The target is septicolysin, from Aerococcaceae.

Target sequence: MQHQLTIQEAIFTLSNFNKQIDQLTYRFRSNFFGPVKVDGKPIAHDDKAKSNEEELVKYKQLITDTSALRHAIAKANNELIVENHSVTYQLEWVRQTRLLLTQLESLIQRQETRVETGVGVVEYSAYNETSIREDIDRLTKEVNKISSLIDQSNANSMISIDLLTEI

Starting nanobody, numbered sequentially: QVQLVESGGGLVQAGGSLRLSCTASGRTSSIYSMAWFRQAPGKEREFLATVKWSSGRTYYMDSVKGRFTISRDKGKNTVYLQMDSLKPEDTAVYYCTALQDEEFGVSYWGQGTQVTVSS

Co-folded model of the target and the binder:
Amino acid sequence: MQHQLTIQEAIFTLSNFNKQIDQLTYRFRSNFFGPVKVDGKPIAHDDKAKSNEEELVKYKQLITDTSALRHAIAKANNELIVENHSVTYQLEWVRQTRLLLTQLESLIQRQETRVETGVGVVEYSAYNETSIREDIDRLTKEVNKISSLIDQSNANSMISIDLLTEI
Amino acid sequence: QVQLVESGGGLVQAGGSLRLSCTASGRTSSIYSMAWFRQAPGKEREFLATVKWSSGRTYYMDSVKGRFTISRDKGKNTVYLQMDSLKPEDTAVYYCTALQDEEFGVSYWGQGTQVTVSS
């Protein structure tokens, strides 16, 4: 069925379909690894076999649909521009910059709380704390800005997609 | 899943003030940041301001800098937008967002609250 979705809606649809796949994967393990014998005899029912077949069809449809959604989102992210770069570029920049911020914030926290109980040794770091704090402030503001502008782009940009699974 | 409920919208005269609230519920433990957007009639959604949840650090677009203030209360899982010196051009539906998914930048959105500024 053909749909017109914002990129925001497409990302949420992909997330929902991934959750459905996770649930199906769990049920496959439960249905295929449960008791196969009672008193030495196999347990098999036509209704359970039909239900498993229907779930496998659903699983395959979700694989097709998640492949299509991920492709369409990626294509759009390569073409859309936020702050003079593609959304794809900005997503990676945000991801890497958040990792750096986590490390810088941890470094500052370690300095503020460094005294090991019962050891009497104080760790020392050889870096400019003021410069690091300024970097944290500047980078946090830029990451917040870029992330929010990506959200804006996702809310305002449309894709067309054909899905097998009802949304 | 995170659910967001905005409140505090309404009718106000130009030059007046409003304070919007947005309370997050559900799986709130991994919220990275919260933000405010608006959509005026016939226009695209517009980012206004954001706050980093852990630190409280903020960022504002130039269009609202100095007039709007974003803040948060972690204990109440609530973000606020204090809007001062309101103009008729600020008339819009205001949306709250919460960012949880760092890899794709996936934000959850509230249903919006109407702000109308009369001349």

The structures are predicted, and every verdict on binding is computed from their interfaces rather than measured.

## Design 1: Glu102 and Gly105

What do p.Glu102Asp and p.Gly105Tyr do in the binder's CDR3 loop?

Prediction: The modelled interface deteriorates relative to the starting nanobody, which remains the parent. Originally, Glu102 grazes target Arg98, and Gly105 grazes target Leu91 and Asp151. The variant has no reliable pose, so neither replacement can be singled out.

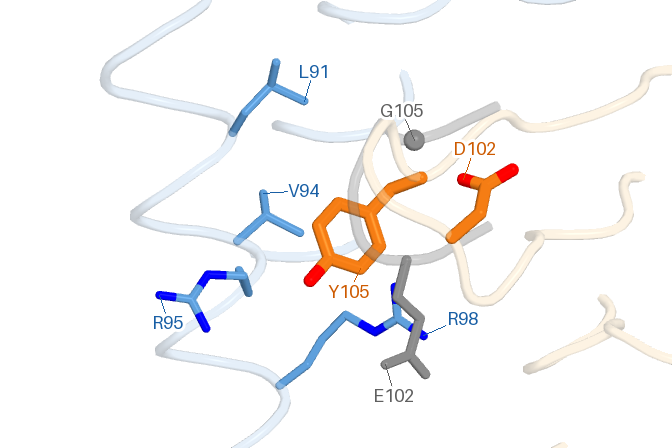
Replacements p.Gly105Tyr and p.Glu102Asp (old side chains gray, new orange) with target Leu91, Val94, Arg95 and Arg98 (blue). Here and below, any dashes link polar atoms that lie close in one sampled model; the description keeps to bonds found in a majority of the models.

## Design 2: Glu103 and Ser107

How does another CDR3 pair, p.Glu103Trp and p.Ser107Arg, fare?

Prediction: It is strongly disfavored by the calculation. In the parent, Glu103 brushes target Leu91 and Ser107 hydrogen-bonds to target Asp151. Both replacements add bulk and shift charge, but without a trustworthy pose the cause stays open.

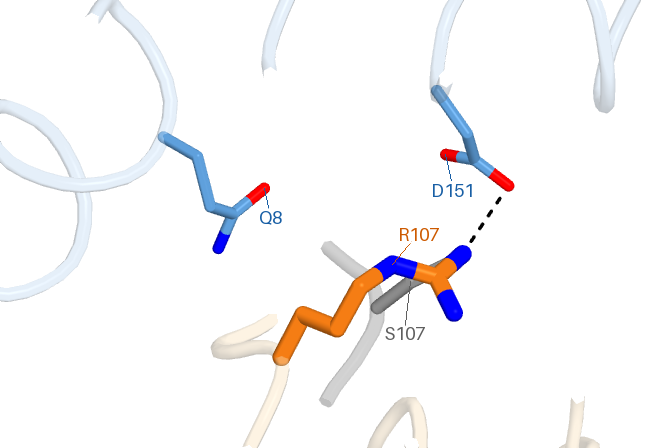
Replacement p.Ser107Arg with target Gln8 and Asp151.

## Design 3: Tyr32

Does removing a CDR1 hydroxyl with p.Tyr32Phe matter?

Prediction: It is expected to hurt. Tyr32 rests against target Arg98, while the phenylalanine variant cannot be placed with confidence, leaving no contacts to explain the decline.

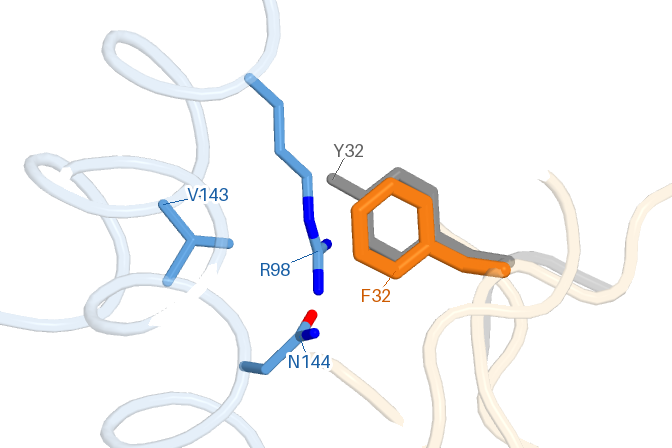
Replacement p.Tyr32Phe with target Arg98, Val143 and Asn144.

## Design 4: Leu99

What happens when p.Leu99Lys puts a positive charge in CDR3?

Prediction: The modelled interface improves, and this design becomes the parent. Leucine only skims target Arg98, Ser147 and Asp151. Lysine packs against and hydrogen-bonds to that serine and forms a salt bridge with the aspartate. Its charged tip probably suits this polar patch better than a hydrocarbon does.

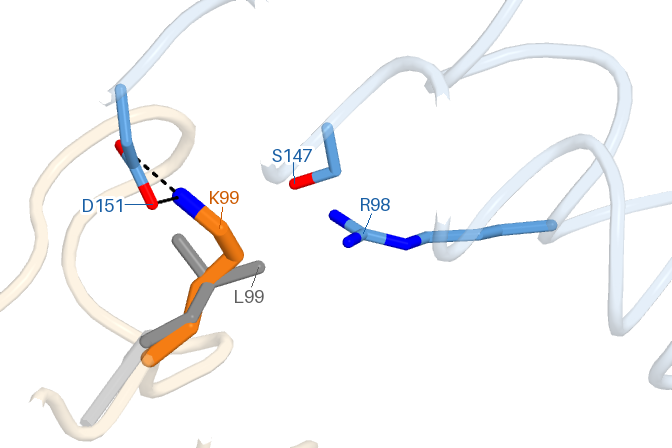
Replacement p.Leu99Lys with target Arg98, Ser147 and Asp151.

## Design 5: Ser107

What if p.Ser107Gly removes a CDR3 side chain?

Prediction: Computed affinity holds steady, and the parent stays. Serine's hydrogen bond to target Asp151 gives way to a faint contact with target Phe12. The binder shifts, gaining and losing packing elsewhere, which may even things out.

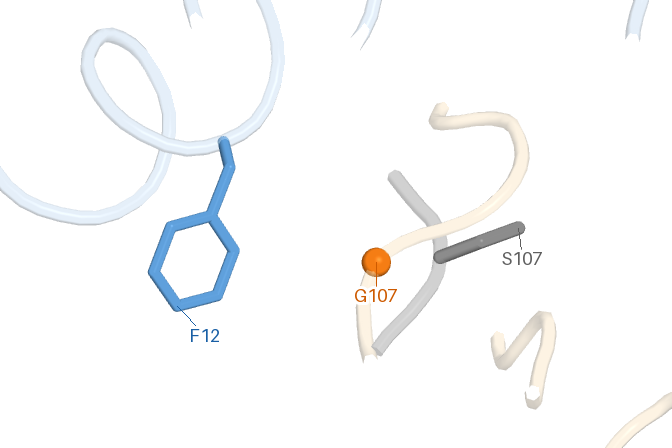
Replacement p.Ser107Gly near target Phe12, with the parent overlaid on the new pose.

## Design 6: Phe104

How does CDR3 respond to a more polar ring, p.Phe104His?

Prediction: The calculation has no clear preference, so phenylalanine stays. Phe104 grazes target Leu91, whereas histidine packs against target Ile11 in a shifted pose. Binder Glu102 gains a salt bridge to target Arg98 as binder Arg57 loses one to target Asp137, plausibly an even trade.

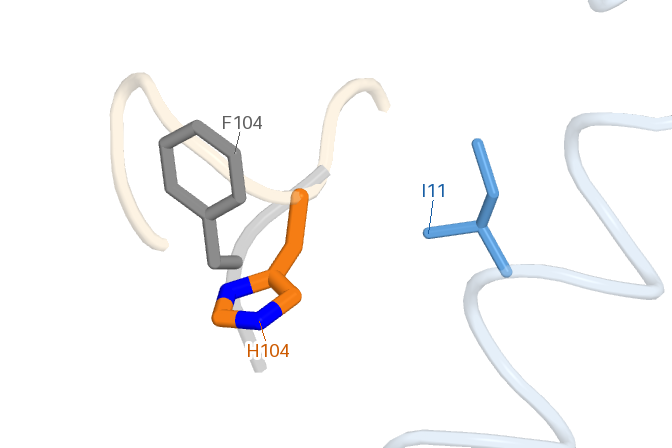
Replacement p.Phe104His near target Ile11, with the parent overlaid on the new pose.

## Design 7: Ser107

Does an amide, p.Ser107Asn, make a difference?

Prediction: Expected binding is about the same, and the parent is kept. Asparagine loses the hydrogen bond to target Asp151 and only brushes target Gln8 and Phe12. As with glycine, the result suggests that this bond is dispensable.

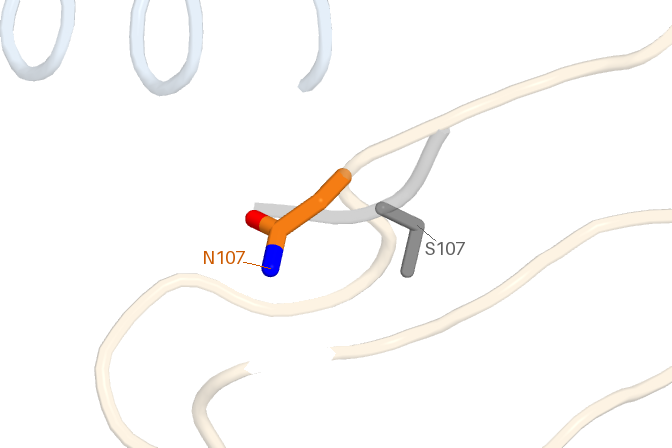
Replacement p.Ser107Asn, with the parent overlaid on the new pose and no target residue close enough to draw.

## Design 8: Tyr32

What follows when p.Tyr32Gly removes the whole CDR1 side chain?

Prediction: Modelled affinity is essentially unchanged, and tyrosine stays. Packing against target Arg98 disappears, and glycine makes no lasting contact. The ring appears unnecessary here, so the earlier phenylalanine result remains unexplained.

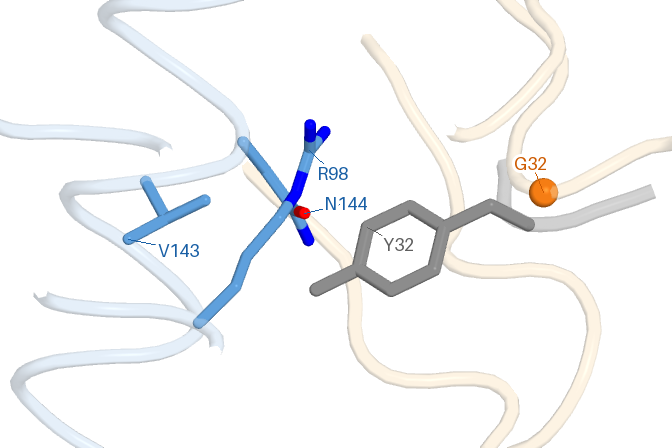
Replacement p.Tyr32Gly with target Arg98, Val143 and Asn144.

## Design 9: Arg57

What comes of trading charge for a ring in CDR2 with p.Arg57Tyr?

Prediction: The calculation is indifferent, and arginine stays. Arg57 forms a salt bridge with target Asp137 and lies against target Thr140. Tyrosine packs against both, perhaps making up for the lost charge pair.

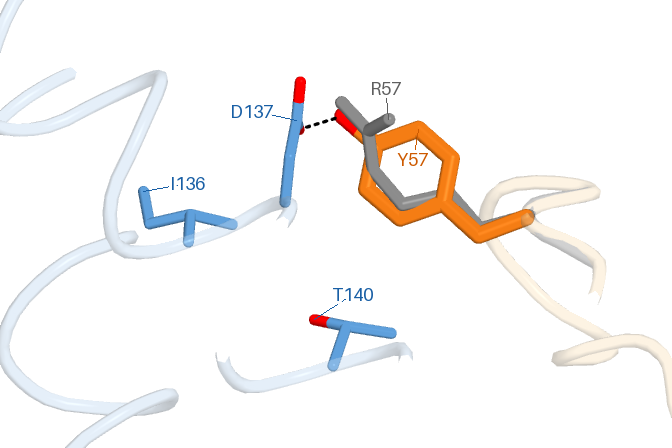
Replacement p.Arg57Tyr with target Ile136, Asp137 and Thr140.

## Design 10: Lys52

How does shortening a CDR2 side chain with p.Lys52Ser play out?

Prediction: It is expected to help, and it is carried forward. Lysine has a salt bridge to target Glu105 and packs against target Thr140, while serine only skims target Thr140 and Asn144. Binder Lys99 also loses its hydrogen bond to target Ser147. These losses do not explain the gain, though a long, charged side chain may be costly to accommodate here.

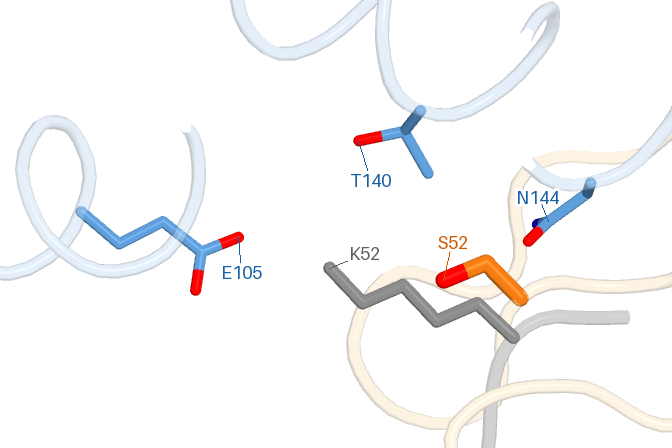
Replacement p.Lys52Ser with target Glu105, Thr140 and Asn144.

## Design 11: Tyr32

What does the more rigid p.Tyr32Pro do in CDR1?

Prediction: Computed binding stays level, so the parent stands. Proline packs against target Arg98 as tyrosine does, another sign that this position need not be aromatic.

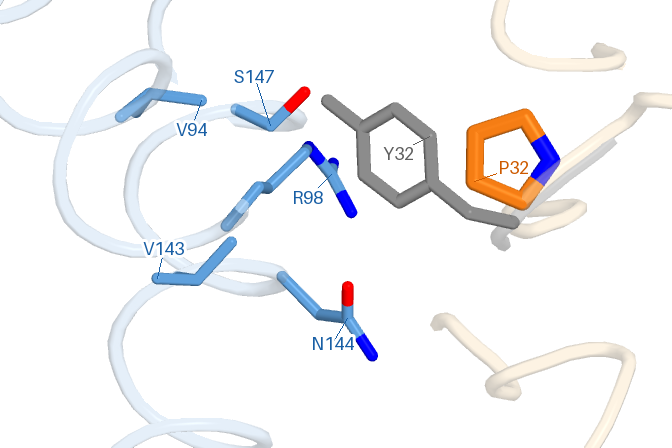
Replacement p.Tyr32Pro with target Val94, Arg98, Val143, Asn144 and Ser147.

## Design 12: Arg57 and Ser107

What happens when p.Arg57Tyr is combined with p.Ser107Asp?

Prediction: The modelled interface deteriorates sharply, and both are dropped. Tyr57 keeps the packing against target Asp137 and Thr140 but loses the salt bridge. Asp107 gives up the hydrogen bond to target Asp151 and merely grazes target Phe12. Since p.Arg57Tyr alone is neutral, repulsion between binder Asp107 and target Asp151 is a plausible cause. However, that earlier test uses a parent that still has Lys52.

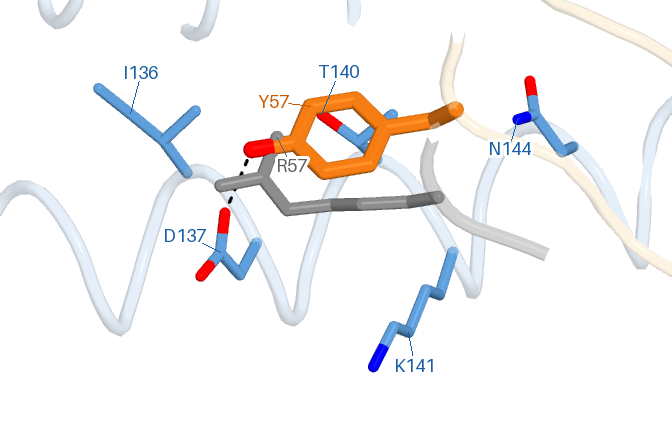
Replacement p.Arg57Tyr with target Asp137, Thr140 and their neighbors.

## Design 13: Thr97

Does p.Thr97Gly, at the base of CDR3, change anything?

Prediction: Computed affinity decreases steeply, so threonine stays. Thr97 has only a glancing contact with target Asp151, and glycine has no steady partner. Along the loop, new contacts form while those of binder Asp101, Val106 and Ser107 with target Arg98, Ile11 and Asp151, respectively, vanish. Threonine may therefore support the loop's shape in a way flexible glycine cannot.

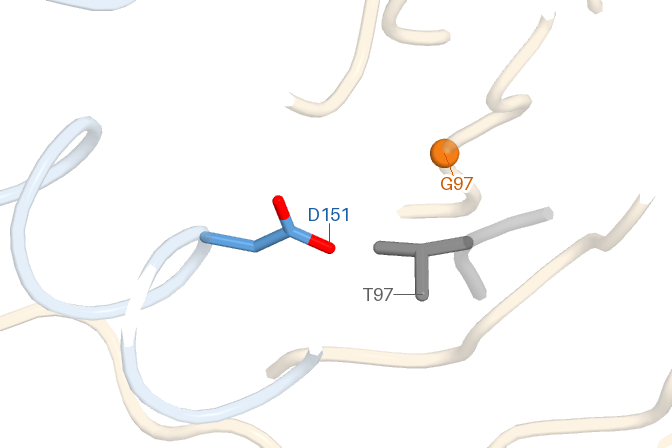
Replacement p.Thr97Gly with target Asp151.

## Design 14: Ser55 and Val106

How do p.Ser55Asn in CDR2 and p.Val106Lys in CDR3 fare together?

Prediction: The pair is favored by the calculation and joins the parent. Lys106 keeps valine's packing against target Ile11 and adds packing and a hydrogen bond with target Ser15. Asn55 brushes target Glu105, Ile136 and Thr140, where serine brushes only the last. Lysine's long stem and polar tip offer the clearer explanation, but neither replacement is tested alone.

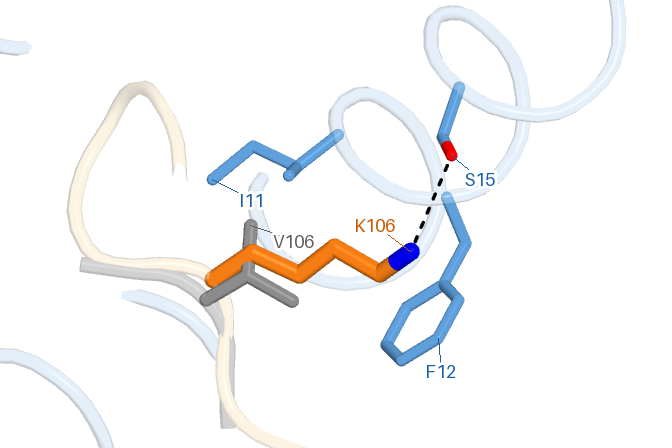
Replacement p.Val106Lys with target Ile11, Phe12 and Ser15.

## Design 15: Ser54 and Tyr108

What about p.Ser54Val in CDR2 with p.Tyr108His in CDR3?

Prediction: Expected affinity hardly moves, and neither is kept. Binder position 54 grazes target Glu105 with either side chain, and position 108 has no stable contact before or after. Both seem peripheral in this parent.

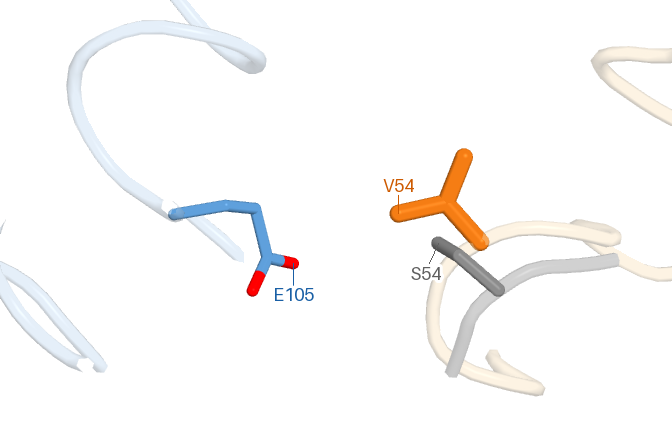
Replacement p.Ser54Val with target Glu105.

## Design 16: Arg57

What does a small, branched side chain do in p.Arg57Val?

Prediction: The modelled interface is comparable, and arginine stays. Valine loses the salt bridge and packing with target Asp137, keeps contact with target Thr140 and picks up target Lys141. As with tyrosine alone, packing appears sufficient.

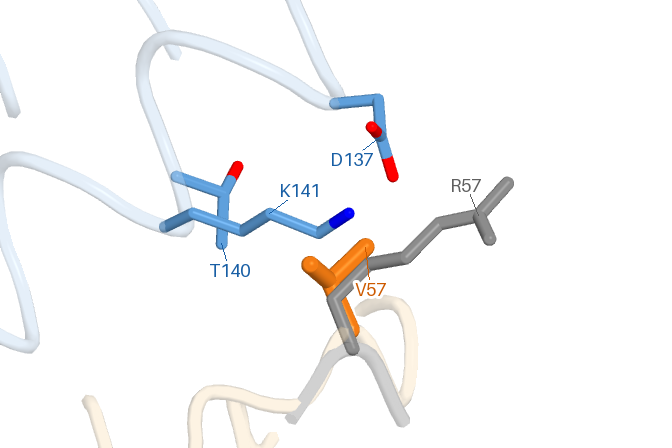
Replacement p.Arg57Val with target Asp137, Thr140 and Lys141.

## Design 17: Gly105

What if p.Gly105Gln adds a polar side chain to CDR3?

Prediction: The calculation finds little difference, so glycine stays. Gly105 skims target Leu91 and Asp151. Glutamine packs against target Ser147 and Ile150 and hydrogen-bonds to the target's Ser147 backbone and Asp151. Meanwhile, binder Phe47 loses packing with target Leu149, and binder Tyr59 loses its hydrogen bond to target Lys145, possibly cancelling the local gains.

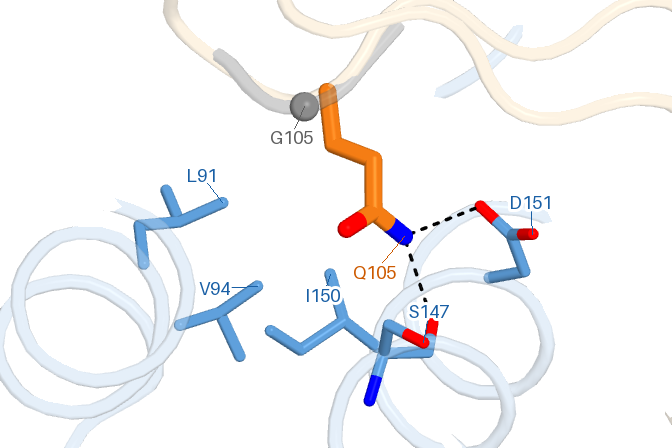
Replacement p.Gly105Gln with target Leu91, Val94, Ser147, Ile150 and Asp151.

## What the predictions favor

Design 14 is the best overall, carrying p.Lys52Ser, p.Ser55Asn, p.Leu99Lys and p.Val106Lys. Its interface is modelled with confidence, and its predicted binding is far better than the starting nanobody's.

Final sequence: QVQLVESGGGLVQAGGSLRLSCTASGRTSSIYSMAWFRQAPGKEREFLATVSWSNGRTYYMDSVKGRFTISRDKGKNTVYLQMDSLKPEDTAVYYCTAKQDEEFGKSYWGQGTQVTVSS

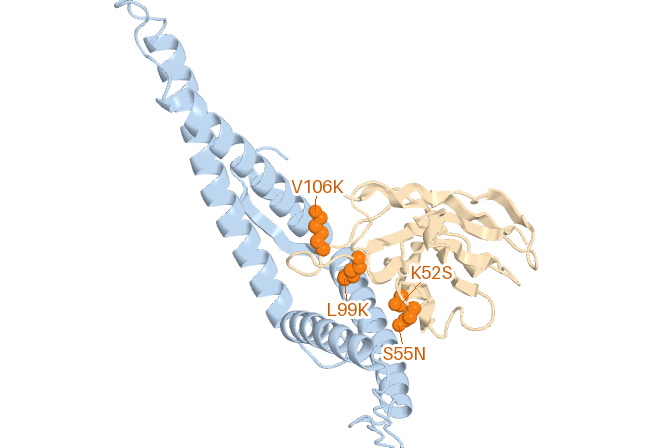
The final complex, with the target pale blue, the binder pale orange and the replaced side chains as orange spheres.

The target's helical stretch from Asp137 to Asn156 anchors much of the modelled interface. Binder framework residues Phe37, Glu44, Arg45, Phe47 and Trp109 cover its later part, while binder Thr50, Arg57 and Tyr59 meet its earlier part. In CDR3, Phe104 lies against hydrophobic target Ile11, Leu14 and Ile73, and the acidic Asp101 and Glu103 pair with target Arg98 and Arg70. Most of these binder positions are never varied alone, so their roles are inferred from contacts.

On the binder, the predictions favor lysine at 99, facing target Ser147 and Asp151, and a small serine over lysine at 52. They also favor lysine at 106, reaching target Ile11 and Ser15, together with asparagine at 55. Position 57 accepts charged, aromatic or branched side chains that pack against target Thr140, and 107 accepts small, neutral residues.

The calculations argue against glycine at binder position 97 and phenylalanine at 32. With less certainty, because the replacements come in pairs, they also argue against Asp102 combined with Tyr105, and against a charge of either sign at 107.